# Designing a nanobody against glyoxal reductase

The surface of bacterial glyoxal reductase covered by this nanobody was made up of largely hydrophobic strands, the helices beside them, a loop bearing a tryptophan, and the end of the chain. The binder's third complementarity-determining region (CDR3) lay along the strands and helices, while CDR1 and CDR2 met the loops.

Target sequence: MDEKKRAEIKNALAKHVDKISKACENSLKRLGTDYLDLYLLHWRGRIPLEETIEGMEKLREEGKILRWGVSNFDTADMEELWNTSSGKNCMTNQVLYHLGSRGIDFVLLPWQREHNMPIMAYSPLAQGGSLRSQLLNDPAIDDIADKYNVQPLQIALAWTIRSNKVIAIPKAVQDEHVLANAEAATIEFTEEDLSRIDQVFPNPTRKMPLDII

Starting nanobody sequence: EVQLVESGGGVVQPGGSLRLSCAASGFILSRAPTYWYRQAAGIERELIAAIYFGGRTHYVDSVKGRFTISRDNSENTMYLQMNSLRAEDTGLYYCARPEFPFKVPGYPLIEHLSWGQGTLVTVSS

Predicted starting complex, target first:
Amino acid sequence: MDEKKRAEIKNALAKHVDKISKACENSLKRLGTDYLDLYLLHWRGRIPLEETIEGMEKLREEGKILRWGVSNFDTADMEELWNTSSGKNCMTNQVLYHLGSRGIDFVLLPWQREHNMPIMAYSPLAQGGSLRSQLLNDPAIDDIADKYNVQPLQIALAWTIRSNKVIAIPKAVQDEHVLANAEAATIEFTEEDLSRIDQVFPNPTRKMPLDII
Amino acid sequence: EVQLVESGGGVVQPGGSLRLSCAASGFILSRAPTYWYRQAAGIERELIAAIYFGGRTHYVDSVKGRFTISRDNSENTMYLQMNSLRAEDTGLYYCARPEFPFKVPGYPLIEHLSWGQGTLVTVSS
Repeated sequence: MDEKKRAEIKNALAKHVDKISKACENSLKRLGTDYLDLYLLHWRGRIPLEETIEGMEKLREEGKILRWGVSNFDTADMEELWNTSSGKNCMTNQVLYHLGSRGIDFVLLPWQREHNMPIMAYSPLAQGGSLRSQLLNDPAIDDIADKYNVQPLQIALAWTIRSNKVIAIPKAVQDEHVLANAEAATIEFTEEDLSRIDQVFPNPTRKMPLDII
Repeated sequence: EVQLVESGGGVVQPGGSLRLSCAASGFILSRAPTYWYRQAAGIERELIAAIYFGGRTHYVDSVKGRFTISRDNSENTMYLQMNSLRAEDTGLYYCARPEFPFKVPGYPLIEHLSWGQGTLVTVSS
């Protein structure tokens, strides 16, 4: 690697460290707070993962964030993370997960369960798209919703969080959404319920790439 | 420093096609997720398509099957091929990327984006 390439790489790394600090400071300013409860790496770039994590740990040491996590990491990314010096401080990995996108059941979810790291599911109510229509019109989902005296979308949320190893972040901006989300959290499916759901929304049979939105 | 410049907008009849371009400078497209948003008069910008750094794509239902997002890494340019255009596709089309590769859970994505200036698409007979 010639001297010019080395200088370009060094400059890129310095800009990355500066970007971490600037990004966090911008978020603190926009939210009107001195610290964040949780800060996520939205995606990994080309900068060595260990350097990004070190920047997150520096923010934690400075009291600007309490915890950090990652997003859209597949199993190989998580294995690399776990091998870094501070990777075990990662609180969560935020990924798309719901009845219409359950590919992570094959490898990623078991891996995170084994390492005591919860999944943070985004779009757990299938906000928009064909899944919402399918849920609202499926007779088996309707029967299960009637059994638990809830709505079909609450069945989808209850399924997503069924193992307590998944944290759901539903879009809750209205009171009725908050109450519906709380009701879904009390549902405990029987094995027959889960089998019926699996017949409509099958388990993955092979490793699939992450669904990203 | 970071710039996104949209082009390719214009007037087209229903059922027609357009190809939008988003030229990027100051960063490498393949190293970040990038998005197409559109804004019809009097409403908020809405996400319509995304291409992730690994090349996976996502579309909202209203455009799925009609629009195709792609990128040319050698030209550092993202594209949106729009086919079977409808009157409701009329609006300003923006390309966008996150300002930084970080987010706060529960904070809307749209508030973390850097934007181009937009290119106007008008679908009318």

Every structure and outcome described here was computed, and none was measured. Residues are numbered sequentially along each chain rather than by an antibody scheme. At each step, a script made one or two substitutions in the best design so far.

## Step 1: Position 56

The first substitution was R to I at position 56, in CDR2. The arginine rested against target P209 and hydrogen-bonded to the backbone of target L210. In short, the prediction was likely no change in binding, and the starting design was retained.

The isoleucine only grazed target L210 and I212, which suggested that the arginine's contacts contributed little.

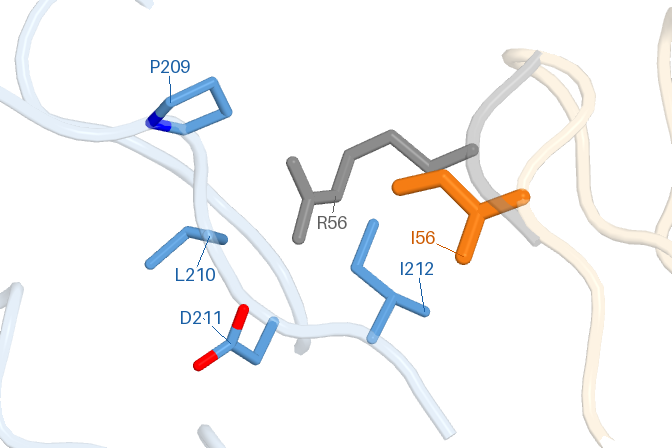
R to I at position 56, with the old side chain in gray, the new one in orange, and target P209, L210, D211 and I212 in blue. Here and below, any dashes link polar atoms that lie close in one sampled model; the description keeps to bonds found in a majority of the models.

## Step 2: Positions 101 and 103

Two CDR3 substitutions came together: P to F at position 101 and K to M at position 103. The proline touched target W43 and shared a backbone hydrogen bond with H42. The lysine paired its backbone with target L40, lay against L40 and H42, and hydrogen-bonded to S71 and Q94. Scoring the pair suggested far poorer binding, and it was discarded.

The binder could no longer be placed reliably on the target, so no new contacts were available to show which substitution was responsible.

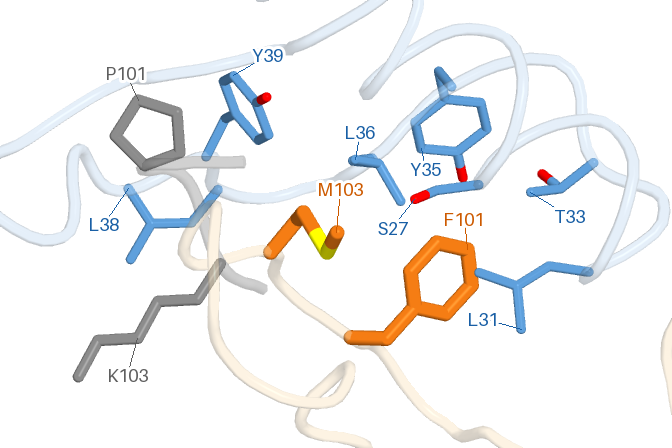
P to F at position 101 and K to M at position 103, with target residues including L31, L36, L38 and Y39.

## Step 3: Positions 58 and 103

This step combined H to F at position 58, where the CDR2 histidine touched target I213, with K to I at position 103, where the lysine reached past target L40 and H42 to S71 and Q94. Applied to this binder, the pair was predicted to be beneficial, and it became the best design so far.

Binder I103 kept the backbone bond and the contacts with target L40 and H42 but lost the side-chain hydrogen bonds. Binder F58 made no consistent contact. A branched, strand-favoring residue may have suited position 103 better than a partly buried charge, although neither substitution was tested alone.

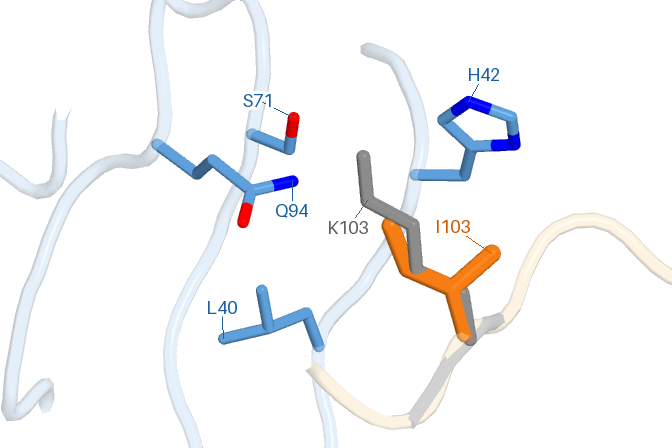
K to I at position 103, with target L40, H42, S71 and Q94.

## Step 4: Positions 103 and 105

Next came I to Y at position 103 and P to S at position 105. The isoleucine lay against target L40 and H42, and the proline against L38, L40 and M120. The predicted effect on binding was strongly detrimental, and neither was kept.

No dependable bound arrangement emerged. The tyrosine may have been too large, or the serine too polar for its hydrophobic neighbors.

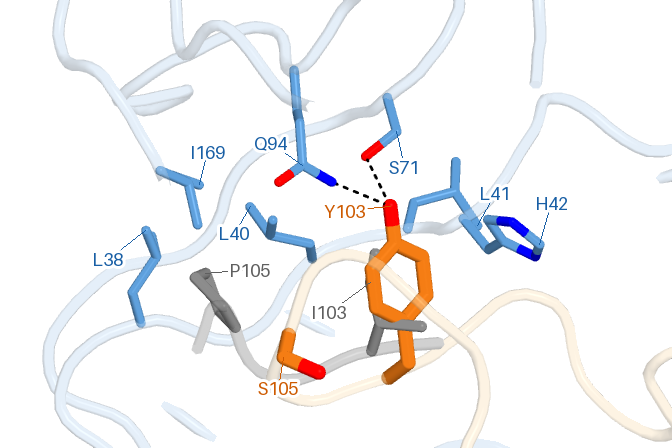
I to Y at position 103 and P to S at position 105, with target residues including L38, L40, H42 and Q94.

## Step 5: Positions 32 and 56

A to G at position 32, in CDR1, accompanied R to Q at position 56. The alanine touched target W43, while the arginine bonded to the target L210 backbone and, in this design, formed a salt bridge with D211. In brief, binding was predicted to be about the same, and the pair was not adopted.

The glycine scarcely reached target W43, and the glutamine settled against target I212, bonding to its backbone. Elsewhere, binder R31 gained a backbone bond to target W43, binder P101 met target L41, and framework D61 left target G129. These gains and losses may have balanced.

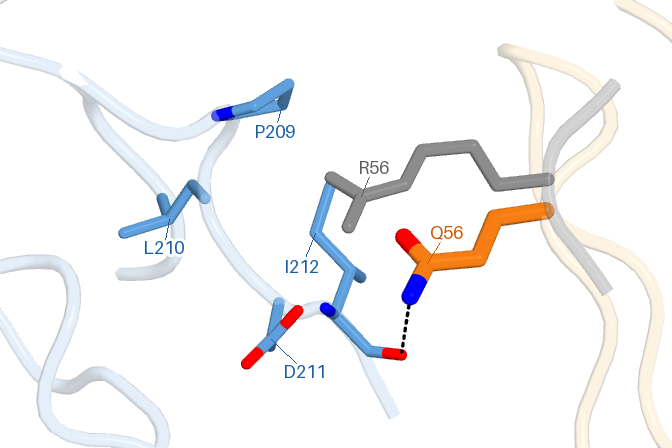
R to Q at position 56, with target P209, L210, D211 and I212.

## Step 6: Positions 32 and 52

The substitutions were A to L at position 32, beside target W43, and Y to R at position 52. The CDR2 tyrosine lay against target I212 and I213 and hydrogen-bonded to the I213 backbone. Scoring pointed to much poorer binding, so both were dropped.

The binder's placement became uncertain. Crowding by the leucine and a new charge beside two target isoleucines were both plausible causes.

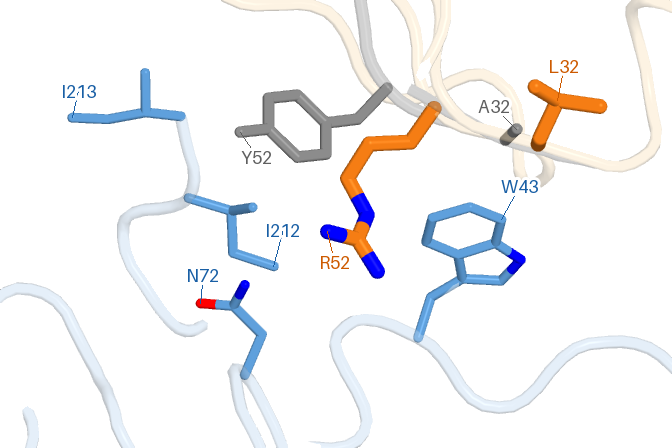
A to L at position 32 and Y to R at position 52, with target W43, N72, I212 and I213.

## Step 7: Position 35

Y to H at position 35 replaced a CDR1 tyrosine that only brushed target H42. In this binder, the substitution was predicted to be detrimental, and the tyrosine stayed.

The histidine had no stable target contact, and binder A32 lost its contact with target W43. The tyrosine may therefore have acted indirectly, by supporting the binding loops.

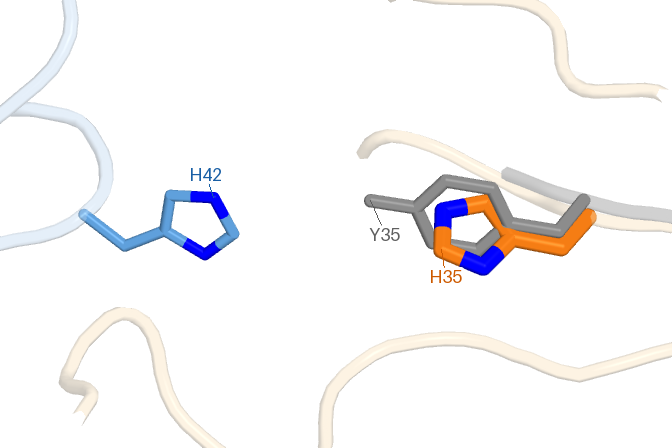
Y to H at position 35, with target H42.

## Step 8: Positions 100 and 103

F to W at position 100 was paired with I to T at position 103. The CDR3 phenylalanine rested on target helix residues A23 and N26, and the isoleucine on target L40 and H42. The computed effect on binding was unfavorable, and the pair was set aside.

The tryptophan retained only target A23, the threonine kept the isoleucine's partners, and binder D61 lost target G129. A poorer fit on the helix or reduced hydrophobicity at position 103 could have accounted for the result.

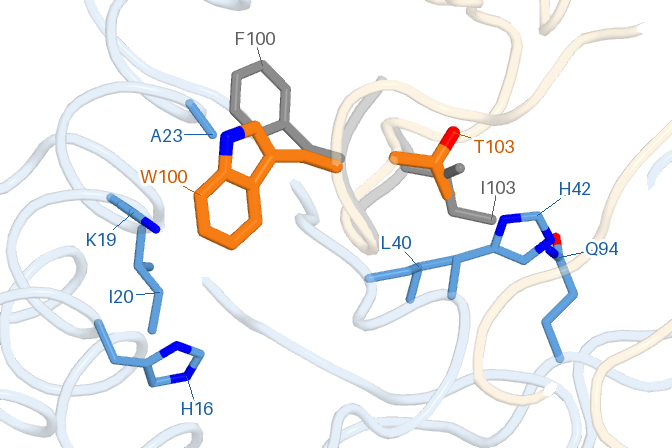
F to W at position 100 and I to T at position 103, with target residues including I20, A23, L40 and H42.

## Step 9: Positions 31 and 52

This step made R to Y at position 31 and Y to L at position 52. The CDR1 arginine touched the like-charged target R46, and the tyrosine contacted target I212 and I213. The short version was a prediction of little or no change, so the best design so far stood.

Binder Y31 still met target R46, while L52 kept only target I212, and binder D61 lost target G129. Relief of charge repulsion might have offset the lost contacts, or both substitutions might have been nearly neutral.

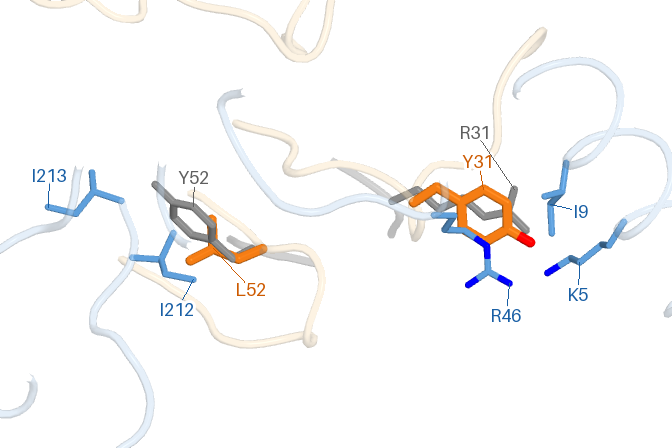
R to Y at position 31 and Y to L at position 52, with target residues including R46, I212 and I213.

## Step 10: Position 102

F to H at position 102 altered a CDR3 ring seated among target I20, A23, Y39, L41 and M56. Scoring suggested far weaker binding, and the phenylalanine was retained.

The variant could not be positioned with confidence. Histidine, being smaller and more polar, was probably a poor match for this hydrophobic pocket.

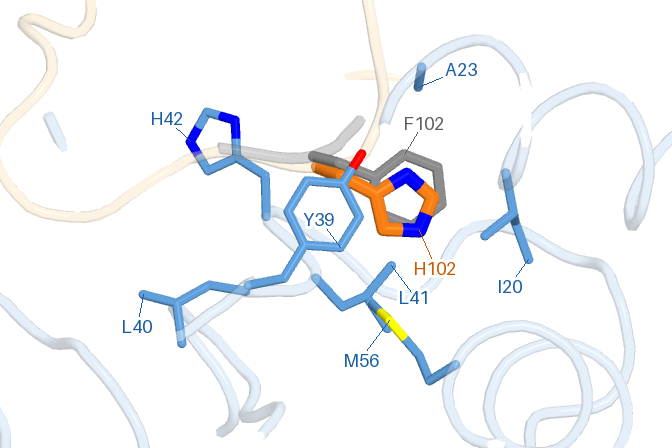
F to H at position 102, with target residues including I20, A23, Y39, L41 and M56.

## Step 11: Position 100

F to I at position 100 replaced the ring lying on target A23 and N26. Applied alone, it was predicted to impair binding and was not kept.

The isoleucine touched target A23 but not N26, and binder D61 lost target G129. Since tryptophan had also lost N26, the shape of phenylalanine seemed to matter more than hydrophobicity or size alone.

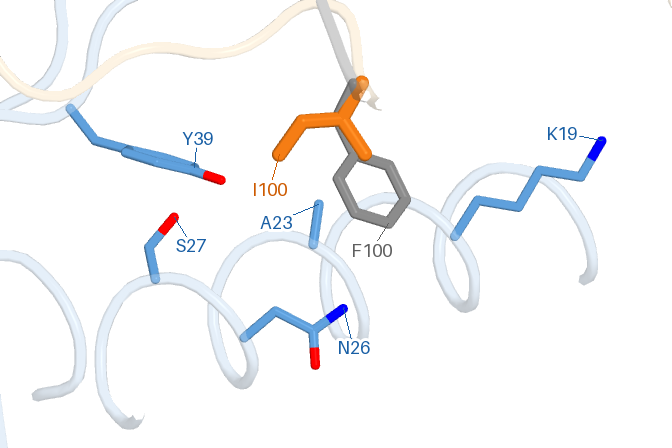
F to I at position 100, with target K19, A23, N26, S27 and Y39.

## Step 12: Position 101

P to M at position 101 changed the residue that adjoined target W43 and paired its backbone with H42. The modelled effect on binding was severely detrimental, and the proline remained.

As with the phenylalanine variant in step 2, no reliable complex was obtained. Proline's restricted backbone may have held CDR3 in the shape needed to follow the target strand.

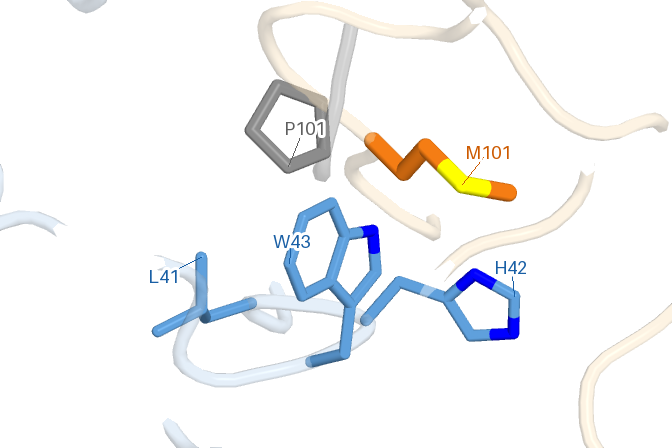
P to M at position 101, with target L41, H42 and W43.

## Step 13: Positions 31 and 104

R to D at position 31, next to target R46, came with V to R at position 104, where the CDR3 valine nestled among target L31, L36 and Y39. Put briefly, the prediction was far worse binding, and both were rejected.

The bound geometry was left unresolved. An aspartate would ordinarily suit a neighboring arginine, so the charge placed in the valine's hydrophobic site was the likelier cause, though it was not isolated.

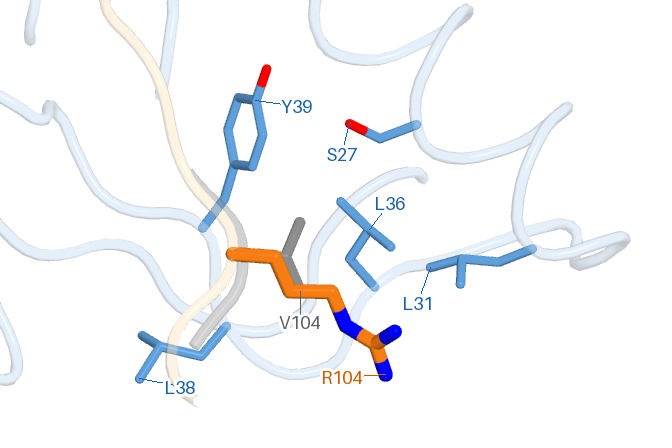
V to R at position 104, with target S27, L31, L36, L38 and Y39.

## Step 14: Positions 31 and 105

R to S at position 31 was combined with P to A at position 105. The arginine lay beside target R46, and the proline against target L38, L40 and M120. Scoring suggested better binding, and both were carried forward.

The serine removed the like-charge pairing and just skimmed target W43. The alanine kept target L38 and L40, lost M120, and gained a backbone hydrogen bond with L38, while binder F102 lost target A23. Unlike proline, alanine has a backbone NH to donate, which may have extended the strand pairing. Either substitution, or both, could have supplied the gain.

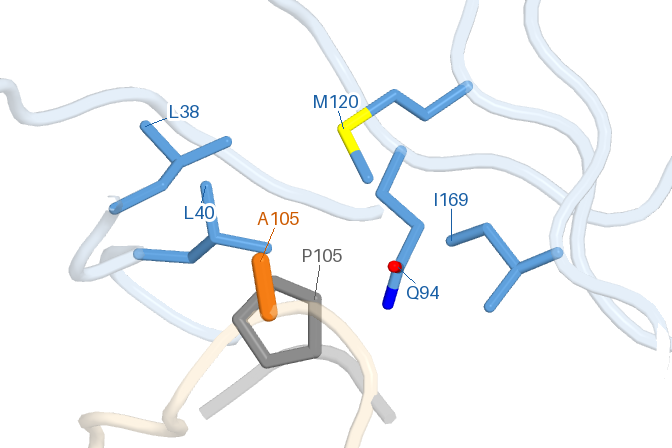
P to A at position 105, with target L38, L40, Q94, M120 and I169.

## Step 15: Position 33

P to I at position 33 replaced a CDR1 proline resting against target W43. For this binder, it was predicted to be detrimental and was discarded.

The isoleucine still touched target W43, but binder A32 no longer did. The bulkier residue may have shifted the loop.

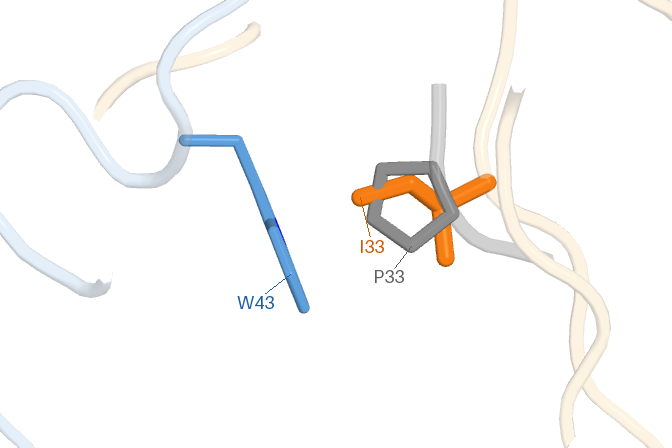
P to I at position 33, with target W43.

## Step 16: Position 53

F to D at position 53 exchanged a CDR2 ring that contacted target W43 for a short acidic side chain. The predicted effect on binding was favorable, and this variant became the best design so far.

The aspartate made only glancing contact with target W43 and G45, so the contacts did not explain the gain. Longer-range attraction to target R46 was one possibility.

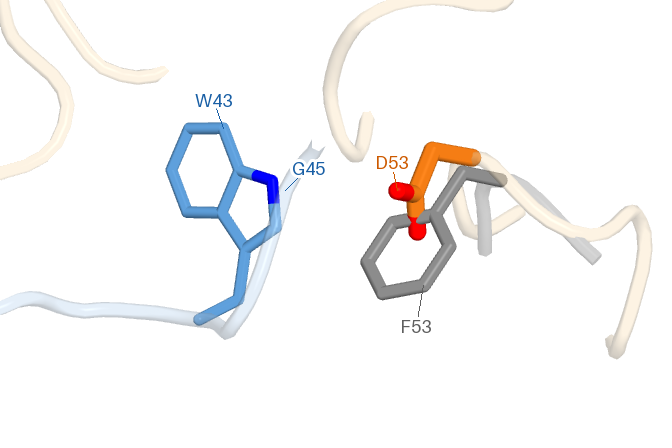
F to D at position 53, with target W43 and G45.

## Step 17: Positions 35 and 107

Y to H at position 35 was joined by Y to F at position 107. The first tyrosine brushed target H42, and the second, in CDR3, lay against target L31. In short, worse binding was predicted, and neither was adopted.

The histidine had no lasting contact, the phenylalanine kept target L31, and binder P98 gained target H42. Step 7 made the histidine the likelier cause, leaving the role of the hydroxyl at position 107 unsettled.

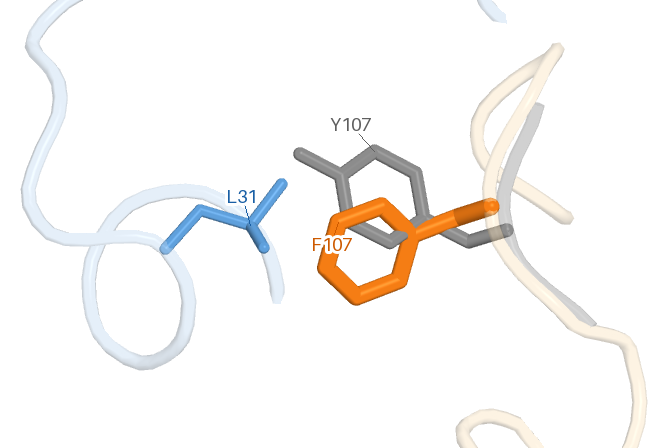
Y to F at position 107, with target L31.

## The final design

The best design overall came from step 16 and was predicted to bind far better than the starting nanobody. It carried R to S at position 31, F to D at position 53, H to F at position 58, K to I at position 103 and P to A at position 105.

Final nanobody sequence: EVQLVESGGGVVQPGGSLRLSCAASGFILSSAPTYWYRQAAGIERELIAAIYDGGRTFYVDSVKGRFTISRDNSENTMYLQMNSLRAEDTGLYYCARPEFPFIVAGYPLIEHLSWGQGTLVTVSS

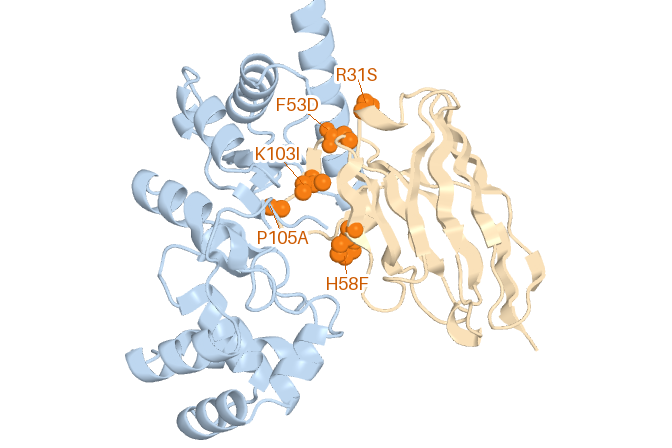
The whole final complex, with the target in pale blue, the binder in pale orange, and side chains that differ from the start as orange spheres.

## What the predictions favored

CDR3 carried most of the confidently modelled interface, with binder P101, I103 and A105 pairing their backbones with target H42, L40 and L38. Along this stretch, the predictions favored nonpolar side chains of particular shapes: phenylalanine at 100 against the helix, proline at 101, phenylalanine at 102 in the pocket and, on the evidence of paired substitutions, isoleucine at 103, valine at 104 and alanine at 105.

Around this core, binder A32, P33 and P98 surrounded target W43, binder Y52 and F58 met the target's chain end, and binder Y107 covered target L31. The predictions favored keeping P33 and Y35, preferred aspartate to phenylalanine at 53, accepted serine at 31 and were tolerant at 56.

They argued most strongly against replacing binder P101 or putting a polar ring at 102. Large predicted losses also followed pairs that placed arginine at 104, tyrosine at 103 with serine at 105, or leucine at 32 with arginine at 52, suggesting that added bulk, polarity and charge were best kept away from these hydrophobic contacts.